Scientist: A lone tyrosine stands out in this site, on a helix it shares with aspartates, valines and a threonine. The target is a bacterial DUF3052 domain-containing protein, and the design is a 63-residue minibinder.

The target sequence: MNSAHSPAATVERLGINKDQLILEVGFDTTDCDQALRDAITSKSGAPFLDATAQEVVDVVILWWREDDGDLVDELVDALTYLTEDGPIWLFTPKMGRSGYVEASDIQDAAPTAGMSVTTSFSVGADWSATRFVARHAGSNKKKSK

The starting binder: SIEDLLVELFNILIRVYQEAMREISESGENLSEKRREVREIFRQKIRILVYLIRREKERRAEQ

Predicted complex (target, then binder):
């Protein structure tokens, strides 16, 4: 079986490398993709940090549902943990799942949080992944077509 | 517009924050504690700018 949708293929698309420090926020065993989570930590070689960490991280992974609060506030908090040019990967439920987030809401939140969306793609059947970077980090426009 | 100006100020603040964090890393001492202190100071200022941006967006939407 050769599938571009495998957890390992997804980890490659996320750009996760060995020895990166990764902060994870919002993981829940009831709705999140544990297999993907395990593949990410297997690739990085270390467990995730959580929001109690006082460290600067290379990547933030944010599992976020429409009713988890304010997306802009979460993005701003995540940004303050990151190294220069590090990404936030936002995982949101797909259409038809509880907590589904409209793509327009994600796109609208980015500039308010001082960030740009650089890519997005499906992760398995249940999640969408959206990559955010600080606006000074790249040439991405506020909204991509 | 006022919104565009506020967003530009936010981007400047983020750049200053990241430069400060880089300088702390290069200093070689008390890195974790100093990073936490700088992060907290900037986090509060960043949240104020985000609040102002959102308020301006709401004001414009209402006419």
């Amino acid at each position: 079986m050769n599938s571009a949708h495998s957890p390992a293929a997804t980890v490659e698309r996320l750009g996760i490398n060995k020895d990166q420090l990764i902060l994870e926020v919002g993981f829940d065993t009831t709705d999140c993709d544990q297999a993907l989570r395990d593949a990410i930590t297997s690739k990085s070689g270390a467990p995730f940090l959580d929001a109690t960490a006082q460290e600067v991280v290379d990547v933030v992974i944010l599992w976020w549902r429409e009713d988890d609060g304010d997306l802009v506030d979460e993005l701003v908090d995540a940004l303050t943990y990151l190294t220069e040019d590090g990404p936030i990967w936002l995982f949101t439920p797909k259409m038809g799942r509880s907590g589904y987030v409209e793509a327009s809401d994600i796109q609208d939140a980015a500039p308010t949080a001082g960030m740009s969306v650089t890519t997005s793609f499906s992760v398995g059947a249940d999640w969408s992944a959206t990559r955010f970077v600080a606006r000074h980090a790249g040439s991405n426009k506020k909204k991509s077509k | 517009s006022i919104e565009d100006l506020l967003v530009e100020l936010f981007n400047i603040l983020i750049r200053v924050y990241q430069e400060a964090m880089r300088e702390i890393s290069e200093s070689g001492e008390n890195l974790s504690e100093k990073r936490r202190e700088v992060r907290e100071i900037f986090r509060q200022k960043i949240r104020i700018l985000v609040y102002l941006i959102r308020r301006e967006k709401e004001r414009r939407a209402e006419q």

Colleague: That tyrosine is the target's Y81. Every structure and binding outcome here is computed, not measured. The starting binder is the first incumbent, the design to beat, and it has no reliable placement on the target, so its residues have no known partners.

Scientist: Take R to Q at position 36, in the binder's second helix. Does predicted binding get worse or better?

Colleague: Most likely neither. Q36 just grazes the target's Q54, probably too lightly to matter. The incumbent stays.

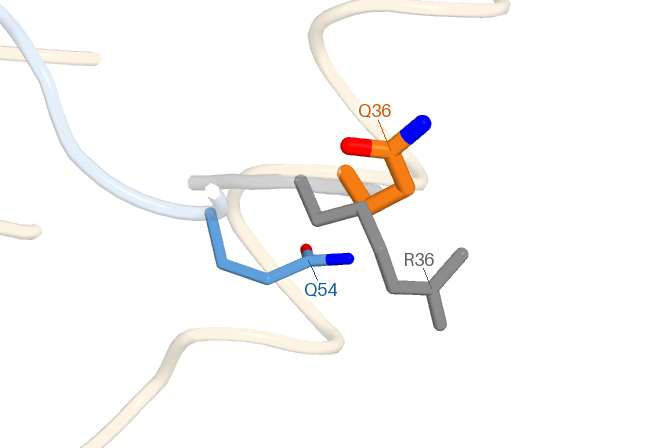
R to Q at binder position 36 near target Q54, with the old side chain gray, the new one orange and target residues blue. Only one of the repeated predictions is pictured each time, with dashes for its possible hydrogen bonds; some don't hold up in repeat predictions, and the text doesn't count them.

Scientist: Tell me whether R to Y at both positions 35 and 39, on that same helix, affects binding.

Colleague: It seems to: predicted binding weakens. The mutant has no settled pose either. Losing positive charge may hurt against an acidic site, but the two mutations can't be judged separately.

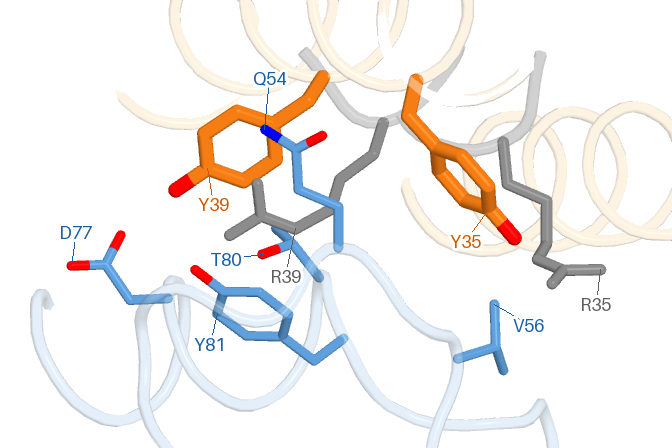
R to Y at binder positions 35 and 39, with target Q54, D77, T80 and Y81.

Scientist: With R to Q at position 47, farther along the second helix, is the mutant tighter or looser?

Colleague: Neither; predicted affinity about matches the incumbent's. The neutral Q47 only brushes the target's V76.

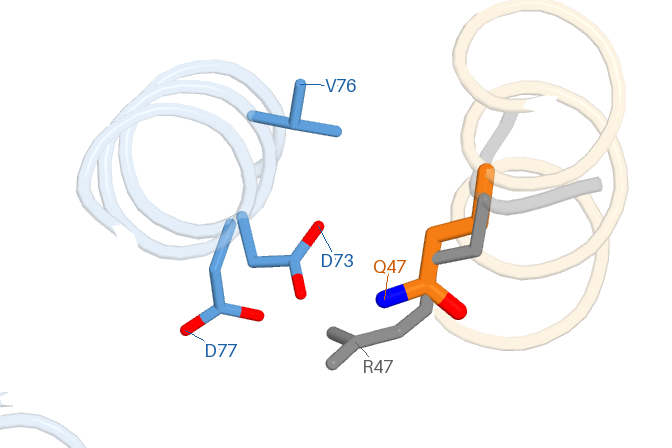
R to Q at binder position 47, with target D73, V76 and D77.

Scientist: In the first helix, does R to M at position 22 make computed binding worse or better?

Colleague: Neither, by prediction. Trading a charge for a flexible hydrophobic chain leaves the binder's placement uncertain.

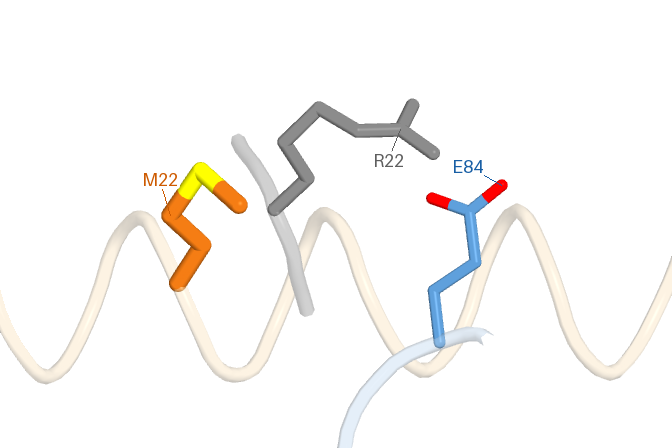
R to M at binder position 22, with target E84.

Scientist: Does K to T at position 57, late in the second helix, affect binding?

Colleague: It isn't predicted to. With the shorter, uncharged threonine there is still no dependable pose to interpret.

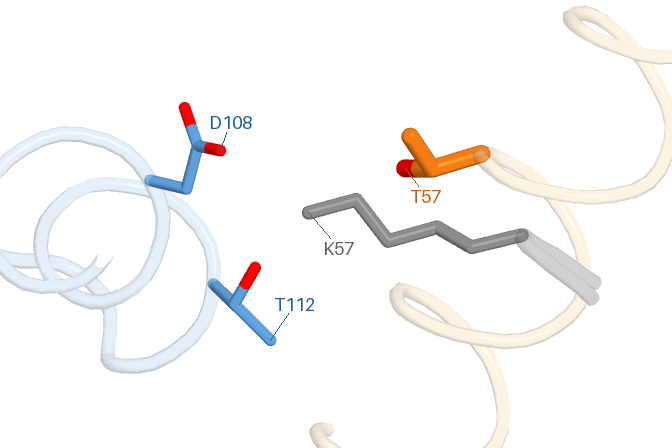
K to T at binder position 57, with target D108 and T112.

Scientist: Is R to K at position 54, a helical turn earlier, tighter or looser?

Colleague: Neither, as modelled. The mutation keeps the positive charge, and the binding mode remains unresolved.

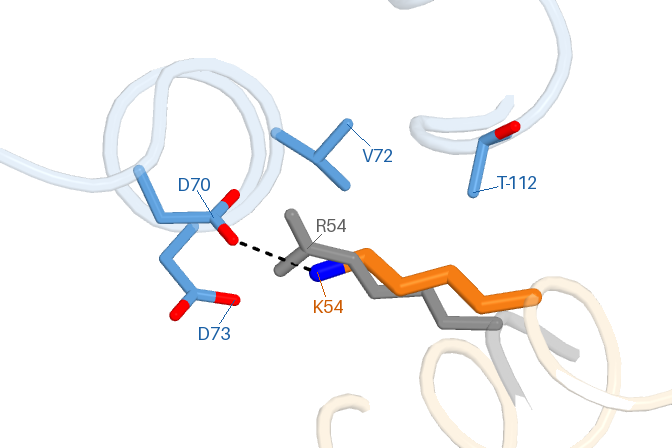
R to K at binder position 54, with target D70, V72, D73 and T112.

Scientist: Pair R to K at position 54 with Y to H at position 17, in the first helix. Worse or better?

Colleague: Most likely neither, though contacts do appear. H17 rests on the target's T80 and hydrogen-bonds to its backbone. K54 lies against the target's V72 and forms salt bridges with D70 and D73. The chemistry is sensible, yet it brings no predicted gain, so the incumbent stays.

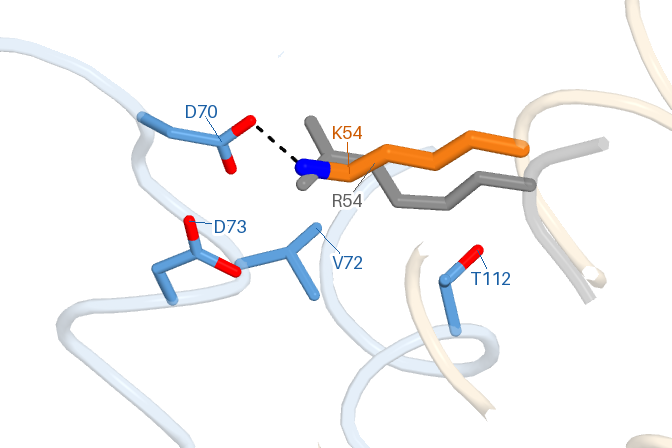
R to K at binder position 54 in this double mutant, with target D70, V72 and D73.

Scientist: What if R to K at position 54 comes with R to H at position 39? Is binding affected?

Colleague: It seems so: computed binding weakens, and no trustworthy pose emerges. Since K54 alone makes little difference, suspicion falls on H39, which is shorter than arginine and mostly uncharged.

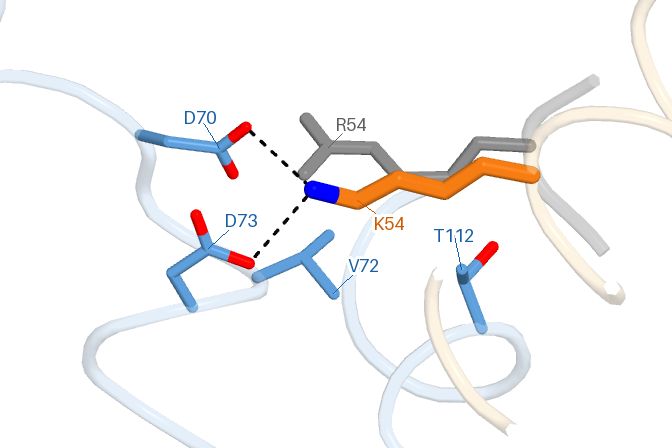
R to K at binder position 54 in this pairing, with target D70, V72 and D73.

Scientist: And R to E at position 39 on its own, tighter or looser?

Colleague: Looser, the prediction says. There are no firm contacts to inspect, but reversing the charge plausibly sets the binder against the target's acidic residues.

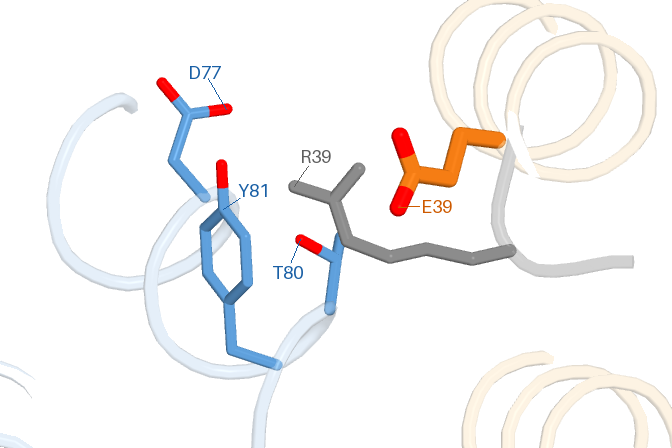
R to E at binder position 39, with target D77, T80 and Y81.

Scientist: With R to L at position 47 and R to K at position 54 together, does predicted binding get worse or better?

Colleague: Most likely neither. A hydrophobic side chain at 47 doesn't settle this binder into place, and the mutant is set aside.

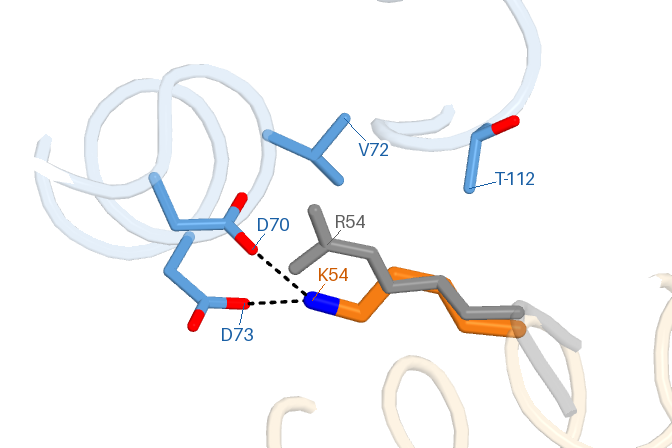
R to K at binder position 54 in the two-mutation design, with target D70, V72 and D73.

Scientist: Tell me whether I to V at position 53, in the second helix, affects binding.

Colleague: It doesn't appear to in the model. Valine is just one carbon smaller, and the pose stays in doubt.

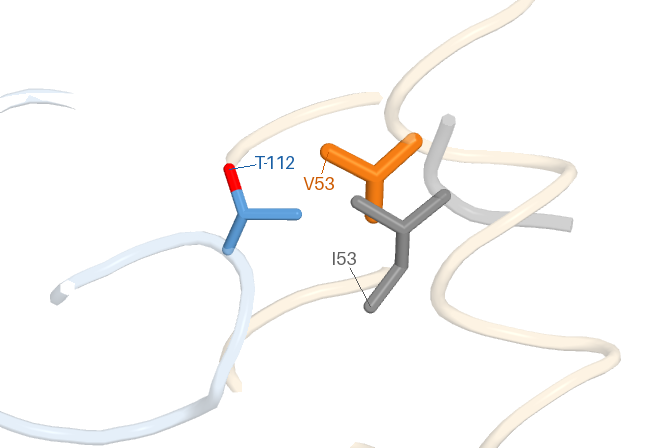
I to V at binder position 53, with target T112.

Scientist: Back in the first helix, take F to D at position 10 and Y to S at position 17. Tighter or looser?

Colleague: Neither; expected affinity is about level. D10 skims the target's T112, A113 and G114, while S17 finds no lasting partner. Perhaps removing two aromatic rings costs little when the incumbent has no defined interface to lose.

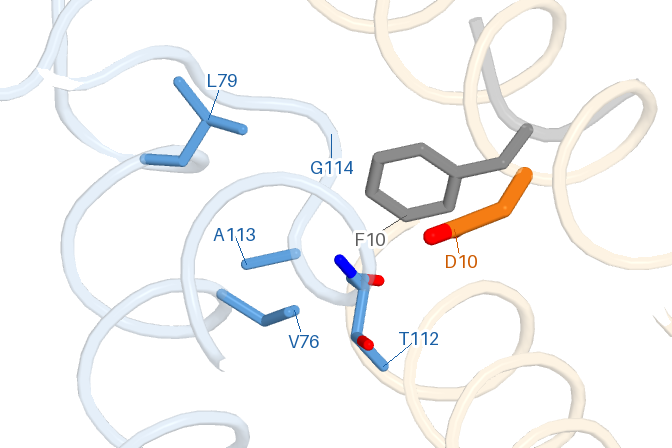
F to D at binder position 10, with target T112, A113 and G114.

Scientist: Is modelled binding worse or better with I to D at position 46, in the second helix?

Colleague: Worse, most likely. No clear pose explains it, though aspartate removes hydrophobic surface, favors helices less and brings negative charge to an acidic site.

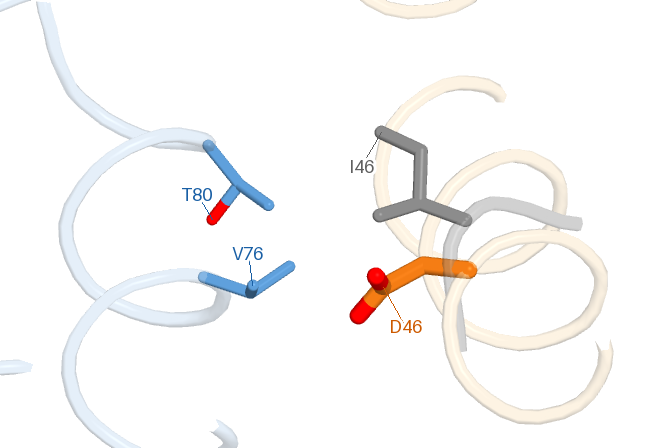
I to D at binder position 46, with target V76 and T80.

Scientist: Does Q to F at position 18, in the first helix, affect binding?

Colleague: It seems to: predicted binding improves. The binder now has a defined pose, with F18 nestled against the target's L79, T83 and E84. I infer that the ring buries the leucine and the carbon-rich parts of its neighbors as a polar glutamine can't, giving the helix an anchor. This mutant becomes the incumbent.

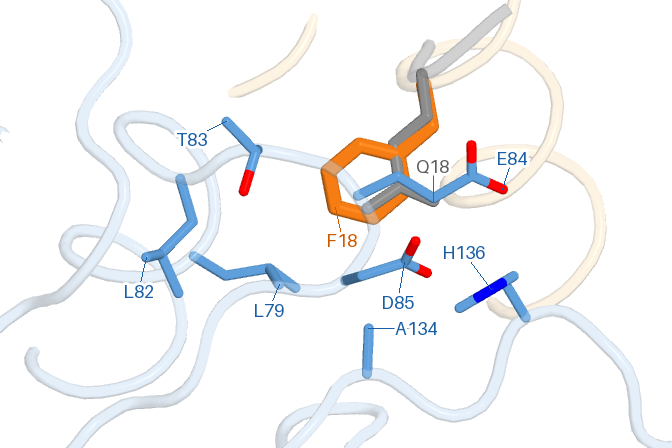
Q to F at binder position 18, with target L79, T83, E84 and A134.

Scientist: In that design's second helix, E33 grazes the target's Q54, and R47 forms a salt bridge with the target's D77. With E to I at position 33 and R to W at position 47, is it tighter or looser?

Colleague: Looser, by prediction. I33 makes no consistent contact, and W47 leans on the target's V76 in place of the salt bridge. The binder's R39 also loses hydrogen bonds to the backbone of target E55 and T80, and its R43 loses one to T80. The bulky tryptophan may displace the helix, but neither mutation is isolated. Both are dropped.

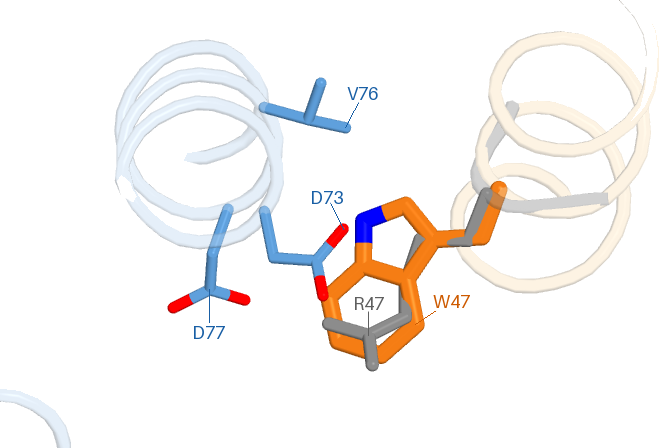
R to W at binder position 47, with target D73, V76 and D77.

Scientist: The incumbent's F10 sits against the target's A113 and G114. Does F to L at position 10 make predicted binding worse or better?

Colleague: Better, most likely. L10 keeps only the contact with G114, and the binder's I14 now reaches that glycine too. Glycine has no side chain, so a smaller partner may let the first helix lie closer. The predicted gain comes despite lost hydrogen bonds from binder R43 to target Y81 and from binder K57 to target T112. The new incumbent carries L10 and F18.

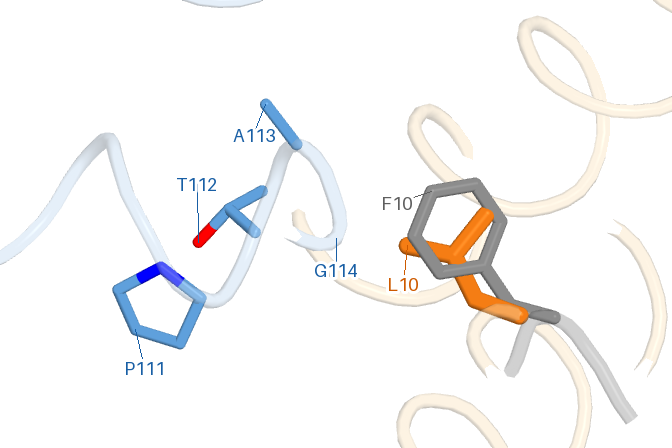
F to L at binder position 10, with target T112, A113 and G114.

Scientist: Its R39 lies across the target's T80 and Y81 and hydrogen-bonds to the backbone of A53, E55 and T80. Its R54 touches the target's V72 and pairs with D70 and D73. Do R to I at position 39 and R to Y at position 54 affect binding?

Colleague: They seem to: predicted binding weakens sharply. I39 hardly reaches the target's T80, Y54 has no stable partner, and binder I14 comes away from target G114. Neither replacement offers arginine's charge or flexible reach, which probably loosens two separate attachment points. I can't divide the loss between them. The incumbent stays.

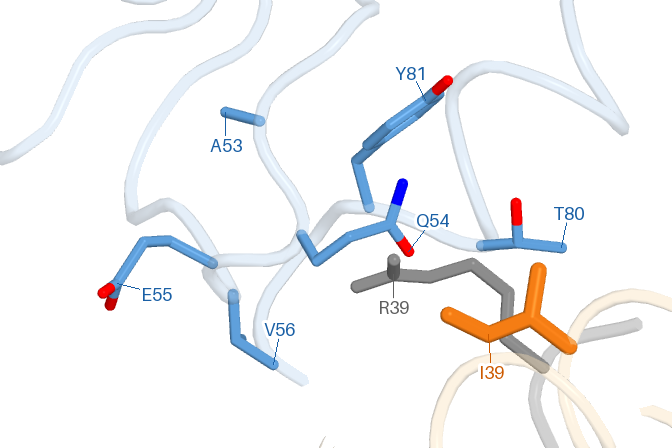
R to I at binder position 39, with target A53, E55, T80 and Y81.

Scientist: The incumbent's R43 and R47 both form salt bridges with the target's D77. R43 also touches target T80, and R47 touches target D73. Is R to K at position 43 with R to L at position 47 tighter or looser?

Colleague: Tighter, as modelled. K43 keeps the salt bridge and lies along the target's D77 and T80, while L47 fits against its D73 and V76. One positive partner may be enough for D77, freeing position 47 to cover the valine. The credit belongs to the pair, since neither mutation is tested alone. Binder R39 loses its backbone bonds to target A53 and E55, so those look dispensable. This is the new incumbent.

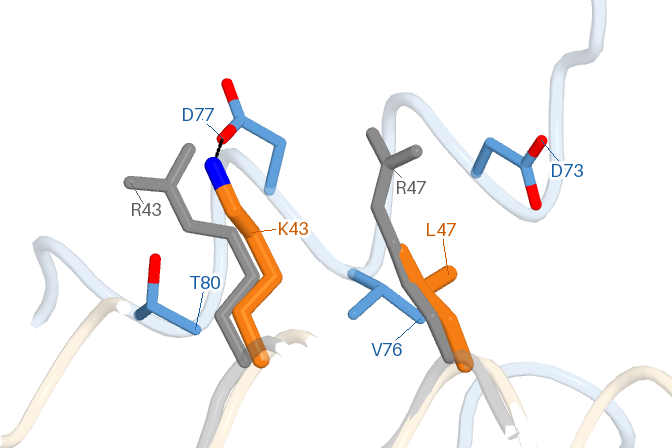
R to K at binder position 43 and R to L at position 47, with target D73, V76, D77 and T80.

Scientist: R39 still rests on the target's T80 and Y81. With R to Y at position 39, is expected binding worse or better?

Colleague: Much worse, most likely. Y39 keeps both contacts and even adds a hydrogen bond to the target's Y81, so the contacts don't explain the drop. My inference is that positive charge or flexibility matters here, which fits every replacement tried at this position. The incumbent stays.

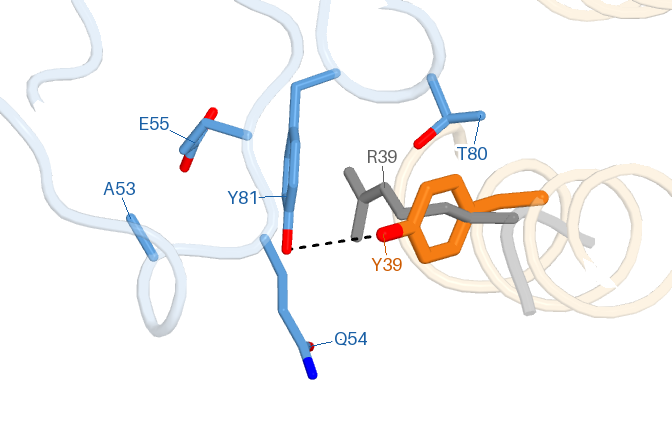
R to Y at binder position 39, with target E55, T80 and Y81.

Scientist: Which design comes out best overall?

Colleague: The one with F to L at position 10, Q to F at position 18, R to K at position 43 and R to L at position 47. It is predicted to bind far better than the start, with a well-defined interface.

Its sequence: SIEDLLVELLNILIRVYFEAMREISESGENLSEKRREVREIFKQKILILVYLIRREKERRAEQ

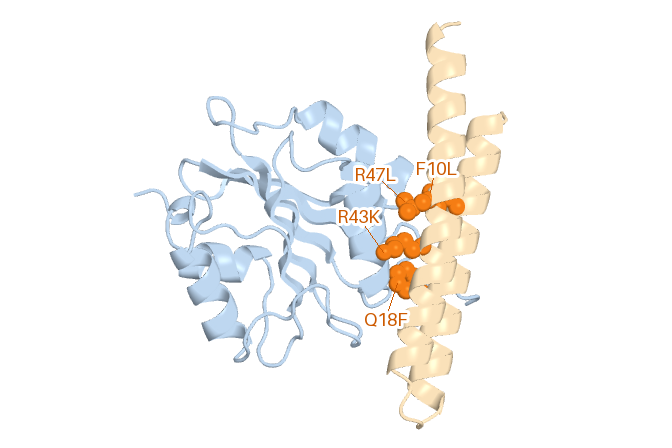
The whole final complex, with the target pale blue, the binder pale orange and side chains that differ from the start as orange spheres.

Scientist: So what does this target want from a binder?

Colleague: On the binder's first helix, the predictions favor hydrophobic side chains of the right size. F18 covers the target's L79, T83, E84 and A134. Leucine suits position 10 better than phenylalanine, beside target G114, and I14 spans target L79 and G114. Binder Y17 hydrogen-bonds to the backbone of target T80, and R22 pairs with target E84, though no mutant shows either to be essential.

On the second helix, they favor positive charges around a hydrophobic strip. Binder R39 lies on target T80 and Y81, K43 pairs with target D77, and R54 with target D70 and D73. Binder I46, L47 and V50 cover the target's V76 and V72, while S32 and R35 meet its Q54 at the edge.

Above all, the predictions argue against replacing R39: glutamate and tyrosine each fare worse alone, as do histidine and isoleucine alongside other mutations. They also disfavor aspartate at 46. Tryptophan at 47 and tyrosine at 54 are suspect, although each appears only in a double mutant.